Interviewer: The target is RimI, the ribosomal protein S18 acetylase from Marinococcus, and the binder is an 89-residue minibinder.

Target: MAVIIRPMKYKDLDRIREVARECWYDAYEGIIPLPAQEMYLSQAYNDEMLMRRISKHTSKVAEVDGEVIGFSDLGPIDDKRTCKMSALYLLPGHQSRGIGKQLFDETLMEEPNAKKIRVYIEEKNTRGQKFYEAQGFEKKEKLQGEFGGYQIPMLIMEKEM

Starting binder: VSEAERERRKRIAAAAARQIAARRGVDARRIEVDDAPDEYQALAPDPDLWTLFEARVYVPGPDGEDAILLQIWVNVNPQGNVLALVRER

In silico complex, binder last:
């Protein structure tokens, strides 16, 4: 079994949407109502948005035996040398083999000038928080998210490079 | 984004801020809405398509002068959908 981390390509778009939907359903069942999940997913993962990520962000996929099972998205570096990681997803059946760390590390290697990586994560997503803490992220700020009329407690976590 | 579209989105952001304040039981003295830097566009799927505003919700302070109670970053997309982050001061 071979794990390949490679750039996201236009051919991946349908599969990326499938992966995102499955990861959201798994992570947010009982936290974010399904209609709100579907509304966000349709705004974030339509063709136009994914094509912008391919052209303007550092976006990678994780393949296992030729099948895409995860992806990452790192936004462009800003004037304070901070990058926002807006996505790091793996299908539930693939989360225990170090693939998440490999995807994270290979994505960050594309921005060697970054001094800080920032993520925004739901407060109830304890599994994601533990992953980021293991990568050296620290919790910085709590904020209340509002999406589709739903209130979602959020954390800002940051890693110094 | 045209000036007319930006003003349309600003009105949407102001309405959203009033609704957020109302849901929190805040009897706002006034709400100010301005353009904001991009740092709180984290919830927005694409900052090129979403406009970020900062809304400040004022209430009477201890000496009768207005004080900011809520600071709300409101993202508005072309369809009028809203994503927001709220900080209570």
């Amino acid at each position: 079994m071979a794990v390949i981390i490679r750039p996201m390509k236009y051919k991946d778009l349908d599969r990326i949407r499938e992966v995102a939907r499955e990861c959201w359903y798994d992570a947010y069942e009982g936290i974010i109502p399904l209609p709100a999940q579907e509304m966000y997913l349709s705004q974030a993962y339509n063709d136009e948005m994914l094509m912008r990520r391919i052209s303007k962000h550092t976006s990678k996929v994780a393949e296992v035996d030729g099948e895409v099972i995860g992806f990452s998205d790192l936004g462009p570096i800003d004037d304070k040398r901070t990058c926002k990681m807006s996505a790091l997803y793996l299908l539930p059946g693939h989360q225990s083999r170090g693939i998440g760390k490999q995807l994270f590390d290979e994505t960050l290697m594309e921005e060697p000038n970054a001094k800080k990586i920032r993520v925004y994560i739901e407060e109830k997503n304890t599994r994601g928080q533990k992953f980021y803490e293991a990568q050296g992220f620290e919790k910085k700020e709590k904020l209340q998210g509002e999406f589709g009329g739903y209130q979602i407690p959020m954390l800002i976590m940051e890693k110094e490079m | 984004v045209s000036e007319a579209e930006r003003e349309r989105r600003k009105r949407i952001a102001a309405a959203a801020a009033r609704q957020i304040a109302a849901r929190r039981g805040v009897d706002a003295r006034r709400i100010e809405v301005d353009d904001a830097p991009d740092e709180y566009q984290a919830l927005a799927p694409d900052p090129d398509l979403w406009t970020l505003f900062e809304a400040r919700v004022y209430v009477p302070g201890p000496d009768g002068e207005d004080a900011i109670l809520l600071q709300i970053w409101v993202n508005v997309n072309p369809q009028g959908n809203v994503l927001a982050l709220v900080r209570e001061r």

What is the site like?

Designer: It spans a helical stretch around Gln43, Met49 and Arg52, and strands bearing Tyr120 and Glu141 through Phe147. Every structure and outcome here is computed, with nothing measured.

Interviewer: Assume R24Y/Y40M/L83F were introduced. Is binding predicted to drop?

Designer: No, it's predicted to rise, making this the best design so far. Binder Phe83, like the leucine before it, rests against target Phe147, now pairing two aromatic rings. Binder Tyr24 grazes target Gln144, as arginine did, and also Glu146, while Met40 gives up the old tyrosine's contact with target Leu143. Binder Ala42 gains a backbone hydrogen bond to target Lys84. No single swap can claim the gain.

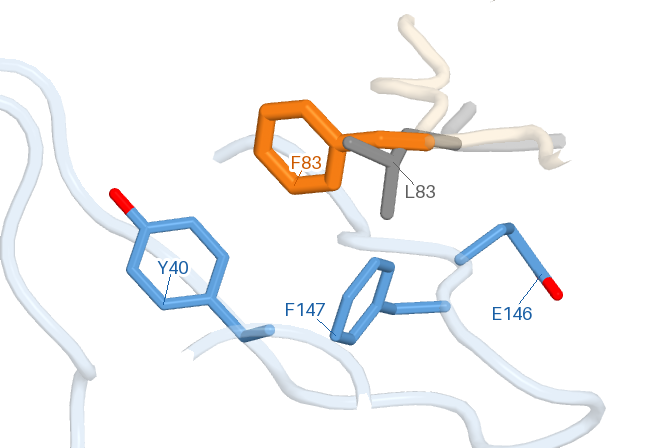
L83F near target Tyr40, Glu146 and Phe147, with the old side chain gray, the new one orange and target residues blue. Dashes in these pictures mark polar contacts in a single prediction; a bond that most other predictions lack is treated as absent in the text.

Interviewer: Does A44L enhance binding?

Designer: No, it reduces predicted binding. In this binder loop, alanine has no consistent partner and leucine only brushes target Lys84. The contacts don't explain the loss.

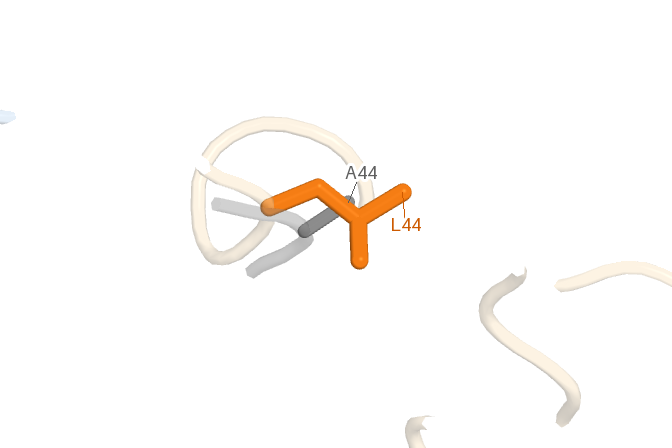
A44L, with no target residue close enough to draw.

Interviewer: I'm tempted to drop A14L. Would that mean missing a better binder?

Designer: No, it's modelled to bind about the same, so alanine stays. Neither residue reaches the target from the binder's first helix. Elsewhere, binder Arg23 gains contact with target Gln151, while binder Asp48 stops leaning on target Arg52.

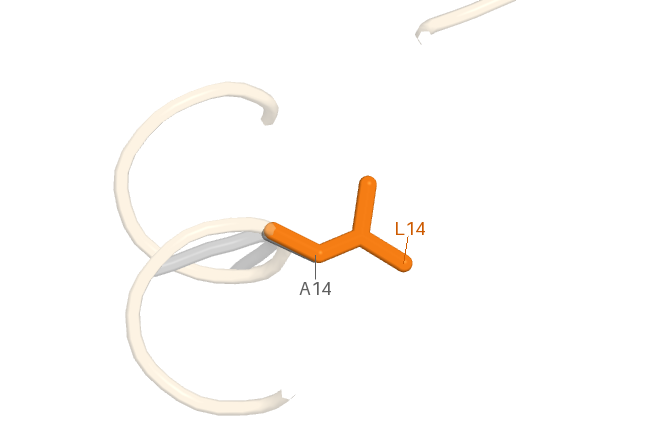
A14L, with no target residue within drawing range.

Interviewer: Is the D35L variant a stronger binder than the best design so far?

Designer: No, it's predicted to be far weaker, with no reliable placement on the target. Binder Asp35, in the first strand, has no lasting target contact, so the interface offers no explanation. It may matter to the binder's own fold.

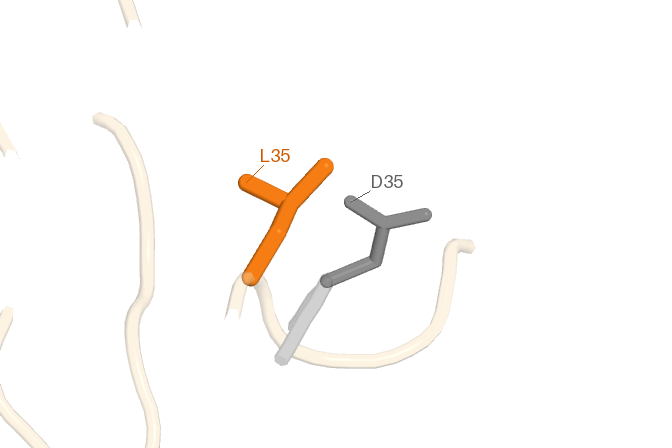
D35L, with no target residue near enough to show.

Interviewer: Should L85W be avoided?

Designer: Yes, predicted binding drops sharply, and the pose becomes uncertain. Binder Leu85, on the fourth strand, nestles among target Tyr120, Leu143 and Met154. That hydrophobic patch suits leucine, and tryptophan is probably too bulky for it.

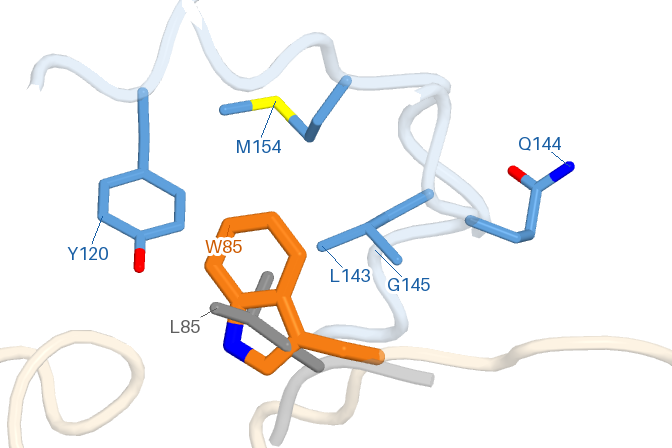
L85W beside target Tyr120, Leu143 and Met154.

Interviewer: Is E39P/P45A/L85A likely to make the binder stickier?

Designer: No, it's predicted to be much less sticky, without a dependable pose. In the binder's loop, Glu39 has no regular partner and Pro45 only skims target Met49. Shrinking binder Leu85 could leave its hydrophobic patch unfilled, but moving a proline could also reshape the loop.

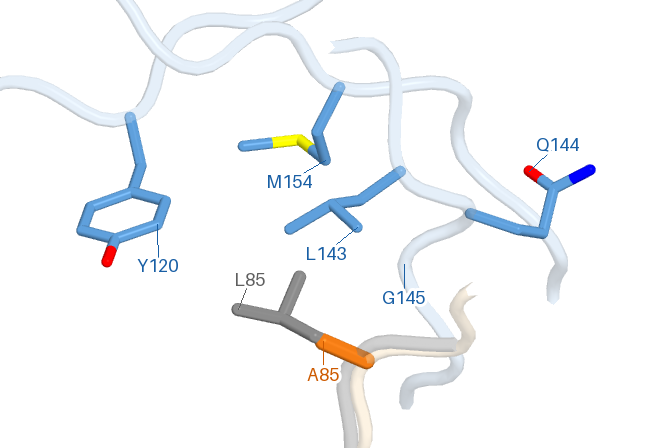
L85A laid onto the earlier design's pose, near target Tyr120, Leu143 and Met154.

Interviewer: Assume L49R/N77K/F83Q were introduced. Is binding predicted to drop?

Designer: Yes, steeply, and no convincing complex emerges. Beforehand, binder Leu49 lies against target Glu48, Asn77 lightly touches target Gln43, and Phe83 meets target Phe147. Trading two hydrophobic side chains for polar ones may cost packing, though the blame can't be divided.

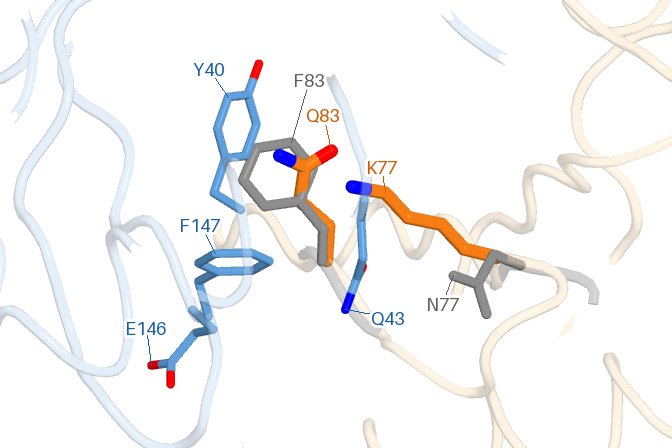
F83Q and N77K laid onto the earlier design's pose, near target Tyr40, Gln43 and Phe147.

Interviewer: Does R23Q/L49F/N77D enhance binding?

Designer: No, it greatly reduces predicted binding and leaves the pose unresolved. Binder Arg23, in the first helix, forms a salt bridge with target Glu146 that neutral glutamine cannot. The variant also adds bulk near target Glu48 and charge near target Gln43, and any of these could contribute.

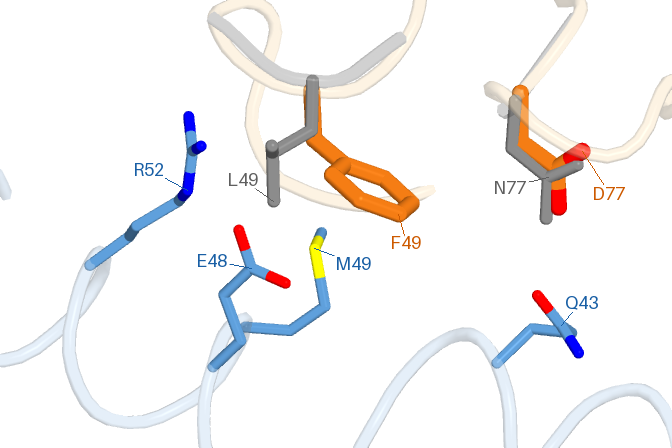
L49F and N77D near target Gln43, Glu48, Met49 and Arg52.

Interviewer: I'm tempted to drop I20H/L49S/N77D. Would I miss a better binder?

Designer: No, drop it; predicted binding declines severely, with no trustworthy pose. Binder Ile20 and Leu49 lie against target Glu146 and Glu48, and more polar replacements may cover those side chains less well. N77D appears in both this trial and the previous one, but never alone.

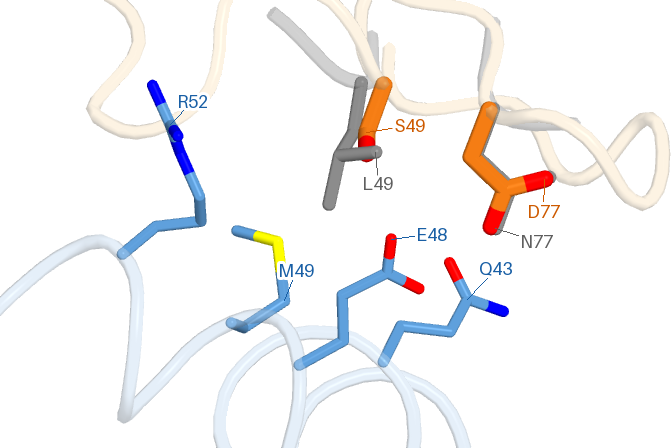
L49S and N77D laid onto the earlier design's pose, near target Gln43, Glu48 and Met49.

Interviewer: Is the L43T variant stronger than the best design so far?

Designer: No, it's predicted to be equivalent, so leucine stays. Binder Leu43 sits against target Tyr120, whereas the smaller threonine only grazes that ring and target Lys84. Binder Arg23 picks up target Gln151. Close packing between this loop position and Tyr120 seems dispensable.

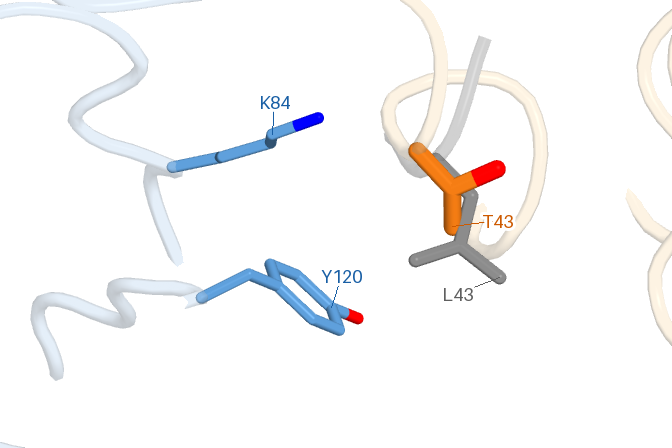
L43T near target Lys84 and Tyr120.

Interviewer: Should A15R/A42K/L49D be avoided?

Designer: Yes, predicted binding drops heavily, and the binder finds no clear position. Binder Ala15 is off the interface, while Ala42 bonds through its backbone to target Lys84. Lysine there might be repelled by Lys84, and aspartate at binder position 49 by target Glu48, but neither is tested alone.

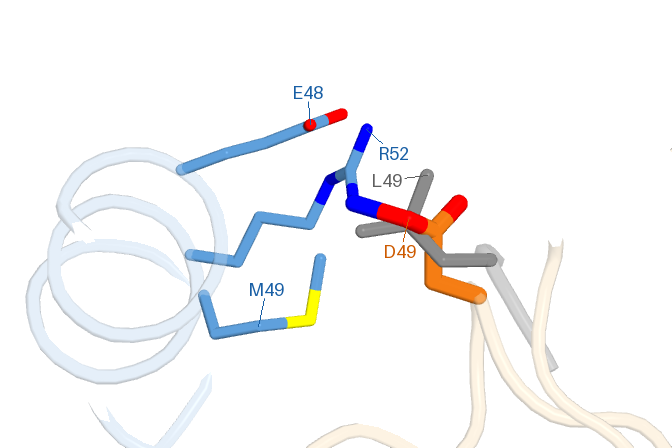
L49D near target Glu48, Met49 and Arg52.

Interviewer: Is L85M likely to make the binder stickier?

Designer: No, likely less sticky, by the prediction. Binder Met85 keeps target Leu143 and Met154 but loses Tyr120. Leucine's branched shape appears to fit better, so being hydrophobic probably isn't enough.

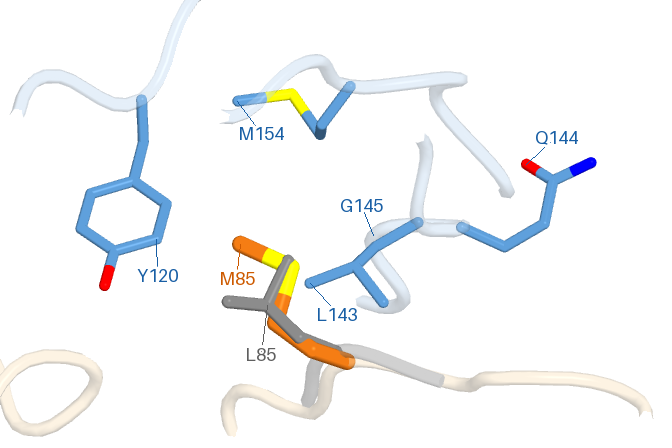
L85M beside target Tyr120, Leu143 and Met154.

Interviewer: Assume R23Q/A84V/L85G were introduced. Is binding predicted to drop?

Designer: Yes, it's predicted to drop, and the binder docks differently. Binder position 23 loses its salt bridge to target Glu146. Binder Ala84 pairs backbones with that glutamate, but Val84 instead pairs with target Val3 and Ile5 and contacts Ile4. Binder Gly85 just brushes target Ile5 and Glu106. Losing the arginine and leucine anchors may free the strand to find another partner.

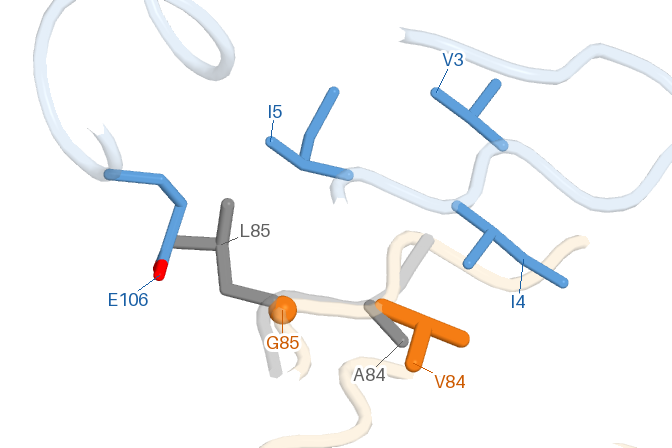
A84V and L85G, with the old binder laid onto the new pose, near target Val3, Ile4, Ile5 and Glu106.

Interviewer: Does A42V/L49V/P78A enhance binding?

Designer: Yes, it enhances predicted binding and becomes the best design so far. Binder Val49 contacts target Met49 and Arg52, where leucine met Glu48. Binder Val42 loses alanine's backbone bond to target Lys84, and position 78 stays clear of the target. Binder Glu39 and Gln41 gain backbone hydrogen bonds to target Tyr120 and Lys84, respectively, and binder Leu43 shifts from target Tyr120 to Tyr40. The loop seems to reseat, with credit belonging to the set.

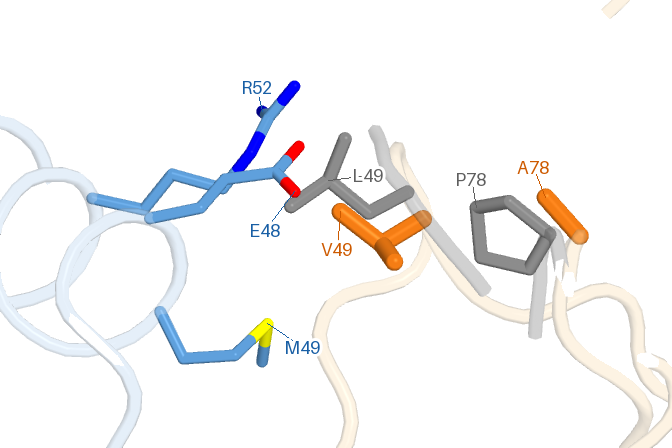
L49V and P78A, with target Glu48, Met49 and Arg52.

Interviewer: I'm tempted to drop A44P. Would that mean missing a better binder?

Designer: Yes, keep it; it's predicted to bind far better. Binder Ala44 by now skims target Tyr40, Met49, Arg53 and Ser86, whereas proline presses against target Ala44, Arg53 and Ser86. Binder Met40 gains contact with target Leu143 and Ile156, and binder Val42 a backbone hydrogen bond to target Tyr40. Proline's compact ring may hold the loop in a fitting shape. Leucine lacks that constraint, though it was tried in an earlier design.

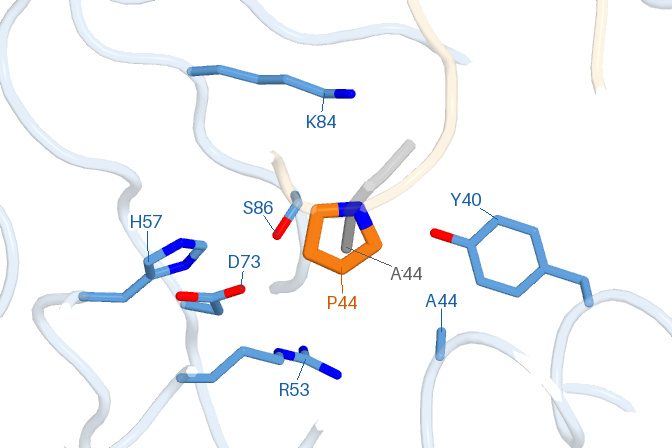
A44P among target Tyr40, Ala44, Arg53 and Ser86.

Interviewer: Which design is best overall?

Designer: The one carrying R24Y/Y40M/L83F, A42V/L49V/P78A and A44P. It's predicted to bind far better than the start, with a confidently modelled interface.

Final binder: VSEAERERRKRIAAAAARQIAARYGVDARRIEVDDAPDEMQVLPPDPDVWTLFEARVYVPGPDGEDAILLQIWVNVNAQGNVFALVRER

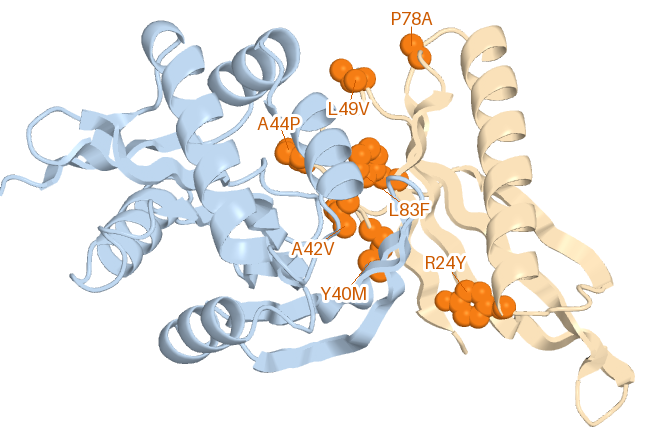
The whole final complex, with the target pale blue, the binder pale orange and side chains that differ from the start as orange spheres.

Interviewer: What does this target want from a binder?

Designer: The predictions favor a strand whose Ala84 and Val86 pair backbones with target Glu146 and Gln144. Leucine suits binder position 85, against target Tyr120 and Leu143, and phenylalanine fits position 83, among target Met39, Tyr40, Gln43 and Phe147.

They also favor a loop with proline at 44, hydrophobic Met40, Val42 and Val49, and backbone hydrogen bonds to target Tyr40, Lys84 and Tyr120. Charges complement each other: binder Arg23 and Arg87 meet target Glu146 and Glu141, while binder Asp46 and Asp48 face the basic patch of target Arg52 and Lys56.

They argue against replacing binder Leu85, or putting leucine at 35 or 44. Polar or bulkier residues at 49, charges at 77 and glutamine at 23 also look risky, though that evidence comes only from combined swaps.